# Mutating a nanobody against a putative gamma-glutamylcyclotransferase

The target, a bacterial putative gamma-glutamylcyclotransferase: MADIFTYGSLMYTPVWNTVASGGYKKSFATLENYVRRAVINQEYPVVLPQKNSVGVKGVVYFAVNQTDIRRLDEFEGIYYIRKREPVILENMKTIHAEVYILNDIYSAIASDEEWDQSHFEKSGITIFLTNYNGFSR

The starting binder, a 117-residue nanobody: QVQLVESGGGLVQAGDSLRLSCAASGRTDDLRAMGWFRQAPGKERERVASISSSDGSTDYADSVKGRFTISRDNAKRTLYLQMNTLKPEDTAVYYCAALDLDFGLYWGQGTQVTVSS

Residues are numbered sequentially along each chain, without an antibody numbering scheme. All structures and binding outcomes here are computed predictions, with no affinity measurements behind them.

The site combines the target's strand residues Phe28, Ala29, Thr30, Lys57, Ile88, Leu89, Met92, Lys93 and His96 with loop residues including Glu32, Val54, Glu90 and Asn91. The binder's Ala33, Phe37, Arg47 and Ser50 surround the target's Met92, while its CDR3 loop reaches from the target's Phe28 to Val54. Salt bridges join the binder's Arg32 to the target's Glu90, and the binder's Arg45 to the target's Glu32.

Each step mutates the running best, initially the starting binder, and is compared with it.

## Step 1: Leu99Tyr

The Leu99Tyr variant's predicted grip on the target is looser than before. In CDR3, Leu99 rests against the target's Glu90. Tyrosine also reaches the target's Phe28, Ala29, Leu89 and Met92, and hydrogen-bonds to Thr30 and the Ala29 backbone.

Despite smaller gains elsewhere, the binder's Phe103 loses the target's Phe28 and Lys57 and its backbone hydrogen bond to Thr30. Tyrosine appears to compete with its neighbor for one surface, so its new contacts come at a price. Leu99 stays.

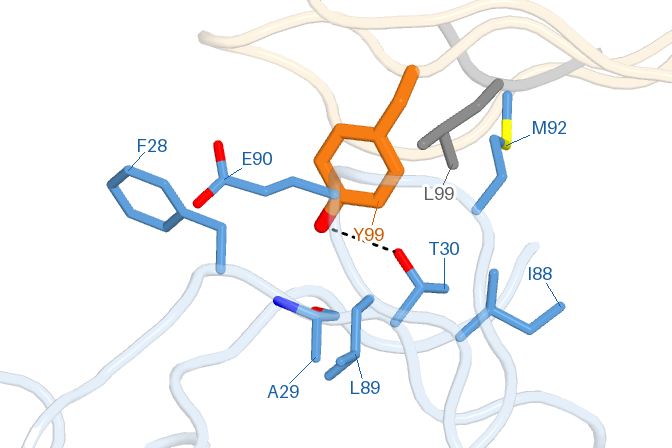
Leu99Tyr near the target's Phe28, Thr30 and Glu90, with the old side chain gray, the new one orange and target residues blue. These views use one predicted model apiece and draw its polar contacts as dashes; some don't hold up in repeat predictions, and the text doesn't count them.

## Step 2: Phe103Tyr

If Phe103Tyr is made, the binder is predicted to bind the target better. The CDR3 phenylalanine lies against the target's Phe28, Ala29, Lys57 and Glu90, and its backbone hydrogen-bonds to Thr30. Tyrosine keeps all of these except Ala29 and adds a hydrogen bond to Glu90. That bond may account for the gain, although the binder's Arg32 loses its salt bridge to the same glutamate. This variant becomes the running best.

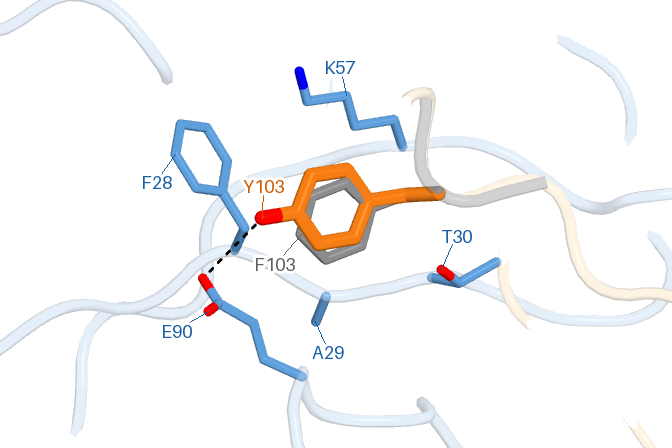
Phe103Tyr among the target's Phe28, Thr30, Lys57 and Glu90.

## Step 3: Ala97Pro

As a variant of the running best, Ala97Pro is a far weaker predicted binder, with no reliable placement on the target. Ala97, at the base of CDR3, only grazes the target's Met92. Proline lacks an amide hydrogen and restricts the backbone, so it may distort the strand that launches the loop. Alanine stays.

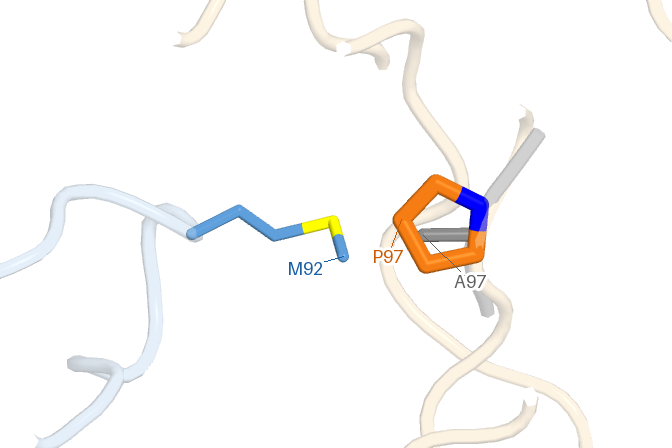
Ala97Pro laid onto the earlier design's pose, beside the target's Met92.

## Step 4: Gly104Leu and Tyr106Leu

After Gly104Leu and Tyr106Leu, the binder is expected to bind much more loosely, and its position becomes uncertain. Both original CDR3 residues meet the target's Val54, Gly104 lightly and Tyr106 more fully. Replacing glycine could crowd the loop, and replacing tyrosine removes a broad ring from the valine. Their effects cannot be separated, and both mutations are dropped.

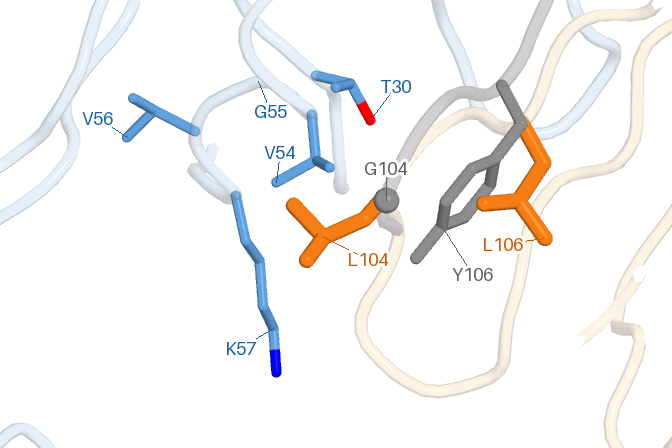
Gly104Leu and Tyr106Leu near the target's Thr30, Val54 and Lys57.

## Step 5: Leu99Ser

Leu99Ser, when placed in the running best, shifts predicted binding very unfavorably and leaves no dependable model of the complex. In the running best, Leu99 only brushes the target's Thr30, Leu89, Glu90 and Met92. Together with step 1, this suggests that a medium-sized nonpolar side chain fills a space that serine leaves open and tyrosine overruns. Leucine is retained.

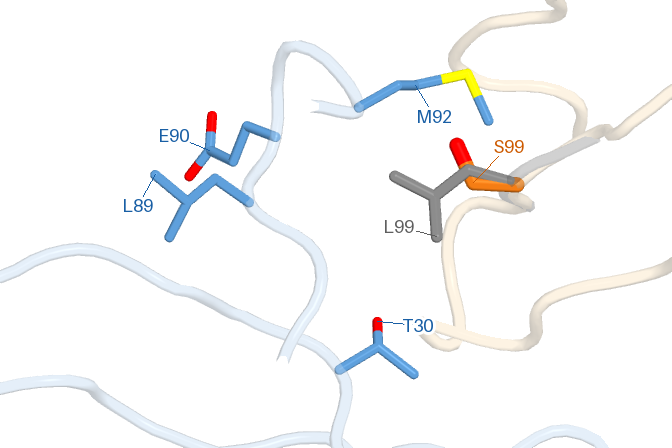
Leu99Ser laid onto the earlier design's pose, near the target's Thr30, Leu89, Glu90 and Met92.

## Step 6: Tyr103Asp

The Tyr103Asp variant, built from the running best, is by far the weaker predicted binder and cannot be placed with confidence. Aspartate has no ring to lay against the target's Phe28 and Lys57. It also brings negative charge to a position where tyrosine hydrogen-bonds to the target's Glu90. Lost packing and repulsion could both contribute, and Tyr103 stays.

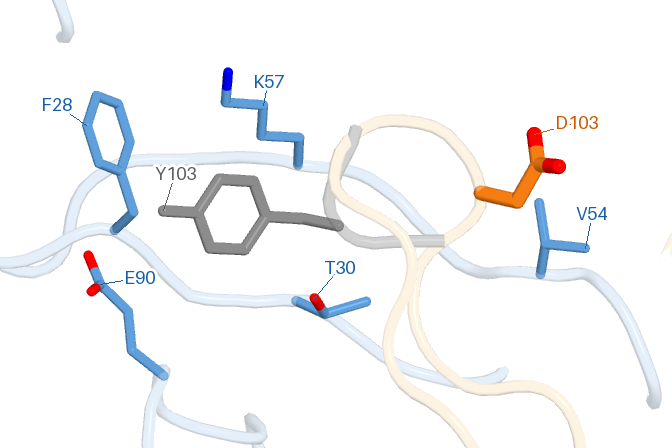
Tyr103Asp laid onto the earlier design's pose, near the target's Phe28, Lys57 and Glu90.

## Step 7: Ala33Ser and Leu105Ile

With Ala33Ser and Leu105Ile, the predicted grip on the target is about as tight as before. In CDR1, serine touches the target's Met92 just as alanine does. In CDR3, isoleucine keeps leucine's contact with the target's Ile88 and its backbone hydrogen bond with Val54, but trades Glu32 for Thr30. The interface is largely preserved, and the running best is unchanged.

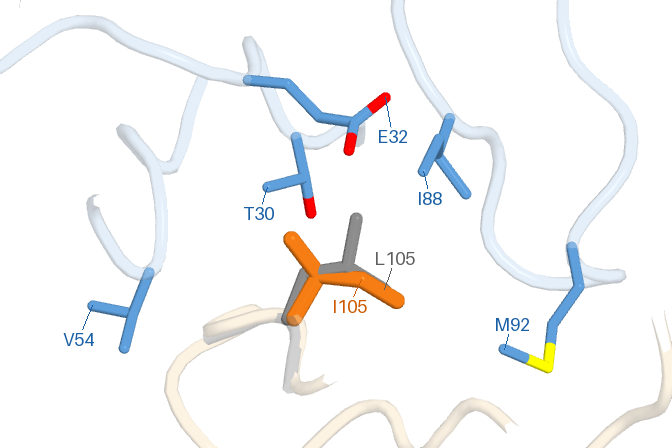
Leu105Ile among the target's Thr30, Glu32, Val54 and Ile88.

## Step 8: Gly35Trp and Tyr106Arg

If Gly35Trp and Tyr106Arg are made, the binder is predicted to bind worse, and in a different pose. Gly35 of CDR1 originally just reaches the target's Met92, whereas tryptophan meets Ile125 and Leu129 elsewhere on the target. Arg106 has no lasting contact to replace tyrosine's with the target's Val54. The bulky indole may leave too little room for Met92, but either mutation could drive the move. Neither is kept.

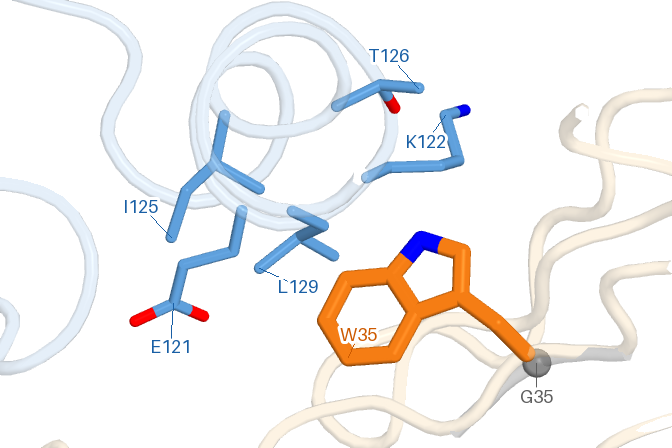
Gly35Trp near the target's Ile125 and Leu129, with the old binder laid onto the new pose.

## Step 9: Leu105Ile

As a variant of the running best, Leu105Ile alone is a much weaker predicted binder, without a trustworthy pose. Leu105 touches the target's Glu32 and Ile88 and pairs its backbone with Val54. The same isoleucine is tolerated alongside Ser33 in step 7, so its shape alone cannot be the reason, and the contacts do not explain the difference. Leu105 stays.

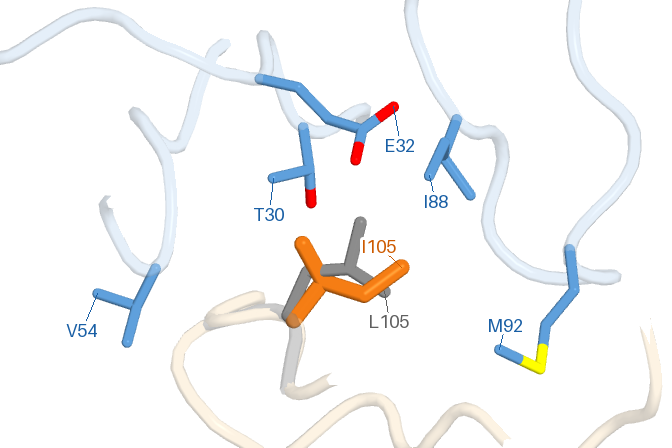
Leu105Ile on its own, near the target's Thr30, Glu32, Val54 and Ile88.

## Step 10: Tyr106Val

After Tyr106Val, the binder is expected to bind far more loosely, and no convincing complex emerges. Valine is nonpolar but probably too short to cover the target's Val54 as tyrosine does. This mutation isolates position 106, and it agrees with the losses in steps 4 and 8, which also remove the ring. Tyr106 is retained.

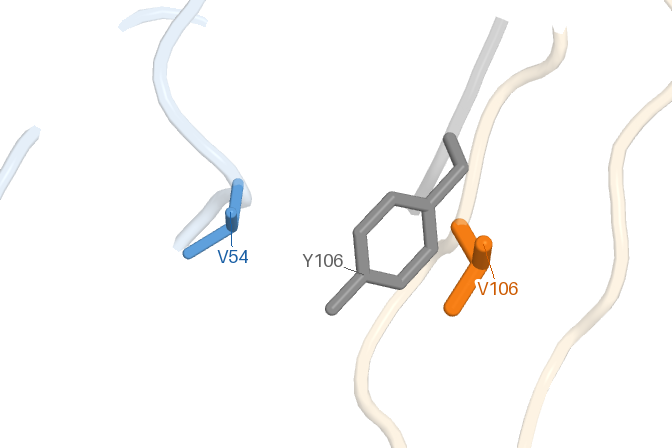
Tyr106Val beside the target's Val54.

## Step 11: Ala33Phe and Asp102His

Ala33Phe and Asp102His, when placed in the running best, sharply weaken predicted binding and leave the pose unresolved. Ala33 sits against the target's Met92, where a phenyl ring may not fit. Asp102 of CDR3 lightly touches the target's Lys57, and histidine gives up a negative charge that could attract it. Either may be responsible, and both are discarded.

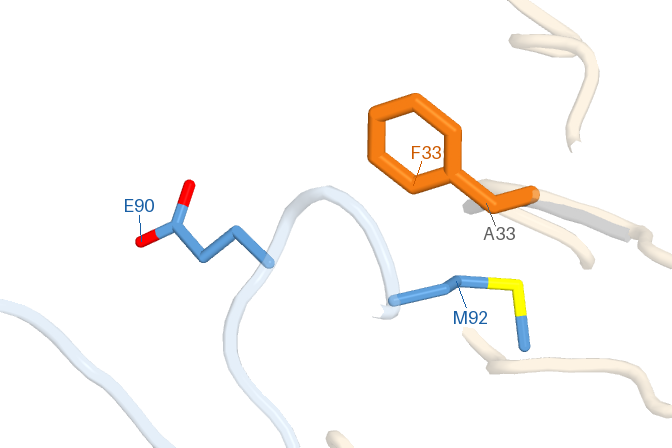
Ala33Phe laid onto the earlier design's pose, near the target's Glu90 and Met92.

## Step 12: Ala97Leu

Built from the running best, the Ala97Leu variant is the weaker predicted binder. Leucine turns alanine's glancing contact with the target's Met92 into real packing, and the binder's Leu105 gains the target's Thr30. However, the binder's Arg47 loses a hydrogen bond to the backbone of the target's Asn91. Extra bulk beside Met92 may shift the neighboring target loop. Ala97 stays.

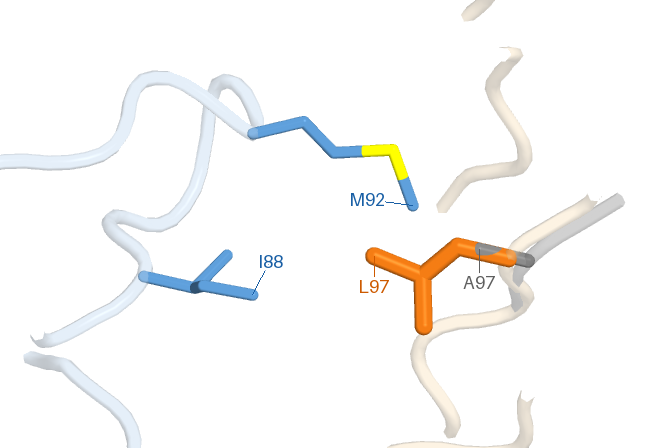
Ala97Leu beside the target's Ile88 and Met92.

## Step 13: Asp59Asn and Tyr103Phe

With Asp59Asn and Tyr103Phe, the predicted grip on the target is tighter than before. Asp59 in CDR2 has no persistent target contact, while asparagine just reaches the target's Asn91. Phe103 gives up the hydrogen bond to the target's Glu90 but recovers Ala29, and the binder's Arg32 again lies against Glu90 and forms its salt bridge.

This variant differs from the starting binder only by Asp59Asn, yet surpasses a design that already improves on the start. Asparagine therefore helps when Phe103 is present, perhaps by removing a negative charge near an acidic surface. Both mutations are carried forward.

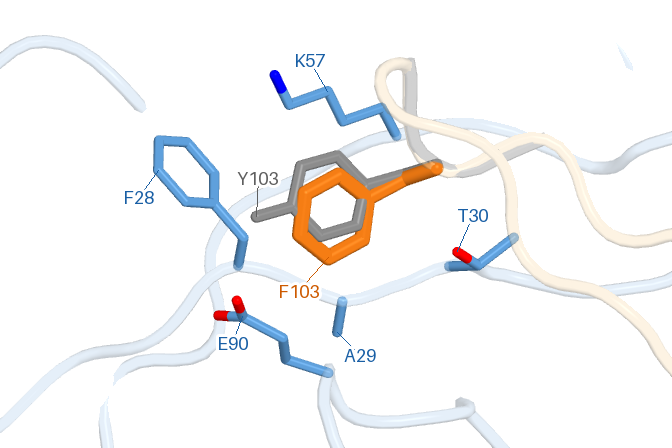
Tyr103Phe among the target's Phe28, Ala29, Lys57 and Glu90.

## Step 14: Arg32Leu

If Arg32Leu is made, the binder is predicted to bind much worse. The CDR1 arginine both packs against the target's Glu90 and pairs with its charge. Leucine is shorter and neutral, and hardly reaches it. Since step 2 improves without this salt bridge, the inference is that Glu90 needs a polar partner, which Tyr103 supplies there and Phe103 cannot supply here. Arg32 stays.

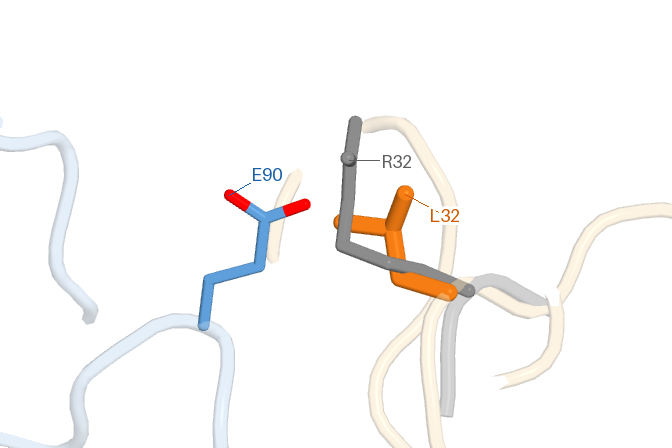
Arg32Leu beside the target's Glu90.

## Step 15: Phe103Tyr

As a variant of the running best, Phe103Tyr is now a far weaker predicted binder, with no well-defined pose. The mutation that helps in step 2 is here combined with Asn59. Phenylalanine's contacts with the target's Phe28, Ala29, Thr30, Lys57 and Glu90 are the same in both backgrounds, so they do not explain the reversal. Individually favorable mutations need not add up. Phe103 is retained.

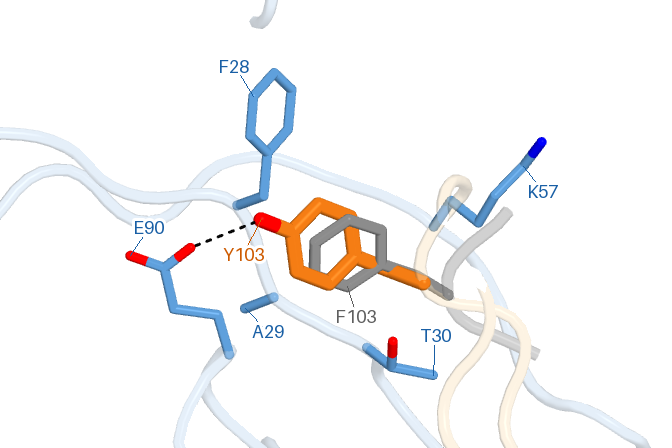
Phe103Tyr in the Asn59 background, near the target's Phe28, Thr30, Lys57 and Glu90.

## Step 16: Phe103Trp

After Phe103Trp, the binder is expected to bind more tightly. Tryptophan keeps phenylalanine's contacts with the target's Phe28, Ala29, Lys57 and Glu90, along with the backbone hydrogen bond to Thr30, and extends to Leu89. The indole probably covers more of this strand surface, and the binder's Arg32 keeps its salt bridge. This variant becomes the running best.

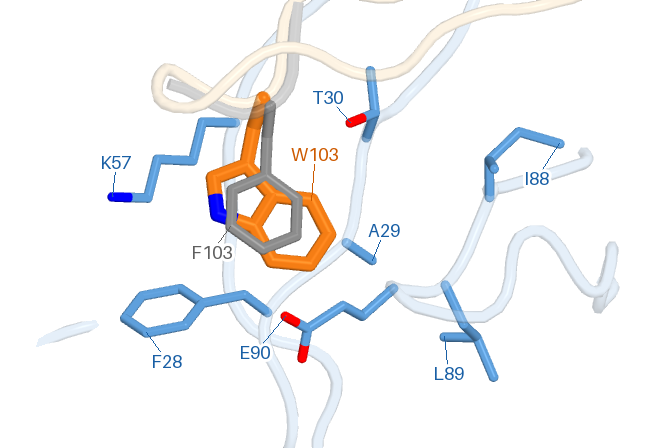
Phe103Trp among the target's Phe28, Ala29, Lys57, Leu89 and Glu90.

## Step 17: Arg32Tyr and Ala33Val

Arg32Tyr and Ala33Val, when placed in the running best, shift predicted binding very unfavorably, and the binder has no reliable position. Tyrosine cannot reproduce arginine's salt bridge to the target's Glu90, and branched valine may crowd the target's Met92. The first explanation fits step 14, but the pair leaves their shares unknown. Both are dropped.

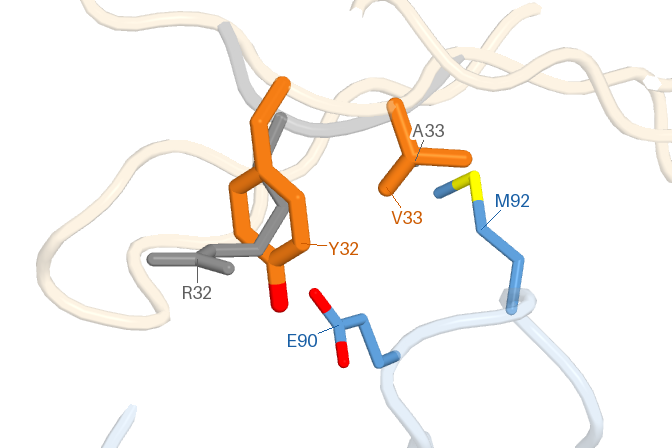
Arg32Tyr and Ala33Val laid onto the earlier design's pose, near the target's Glu90 and Met92.

## The final design

The best design overall comes from step 16: QVQLVESGGGLVQAGDSLRLSCAASGRTDDLRAMGWFRQAPGKERERVASISSSDGSTNYADSVKGRFTISRDNAKRTLYLQMNTLKPEDTAVYYCAALDLDWGLYWGQGTQVTVSS

It differs from the start by Asp59Asn and Phe103Trp, and is predicted to bind far better, with a confidently modelled interface.

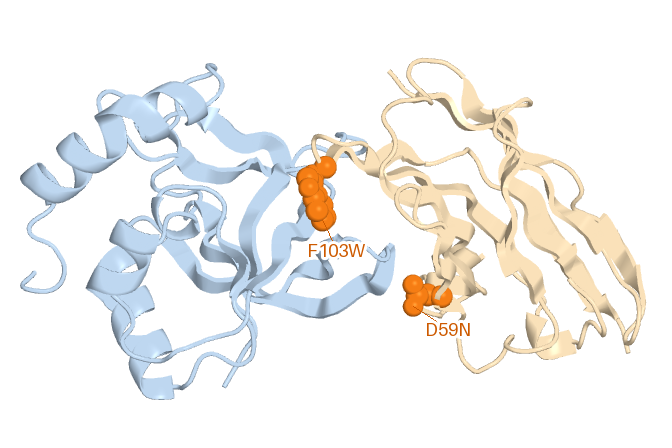
The final complex, with the target pale blue, the binder pale orange and the side chains that differ from the start as orange spheres.

## What this target wants from a binder

The predictions favor an aromatic residue at binder position 103, best of all tryptophan alongside Asn59, covering the target's Phe28, Ala29, Lys57, Leu89 and Glu90. They also favor arginine at 32 to pair with the target's Glu90, leucine at 99 and 105, and tyrosine at 106 against the target's Val54.

Around the target's Met92, the favored designs keep small binder residues at 33, 35 and 97, although only 97 is tested alone. The binder's Phe37, Arg47 and Ser50 complete that enclosure, and its Glu44, Arg45 and Trp107 make polar contacts with the target's His96 or Glu32. None of these is varied.

The predictions argue against aspartate at binder position 103, proline or leucine at 97, serine or tyrosine at 99, and losing the charge at 32 or the ring at 106. They also disfavor Tyr103 with Asn59 and Ile105 without Ser33, so even a conservative mutation needs checking in the sequence that will carry it.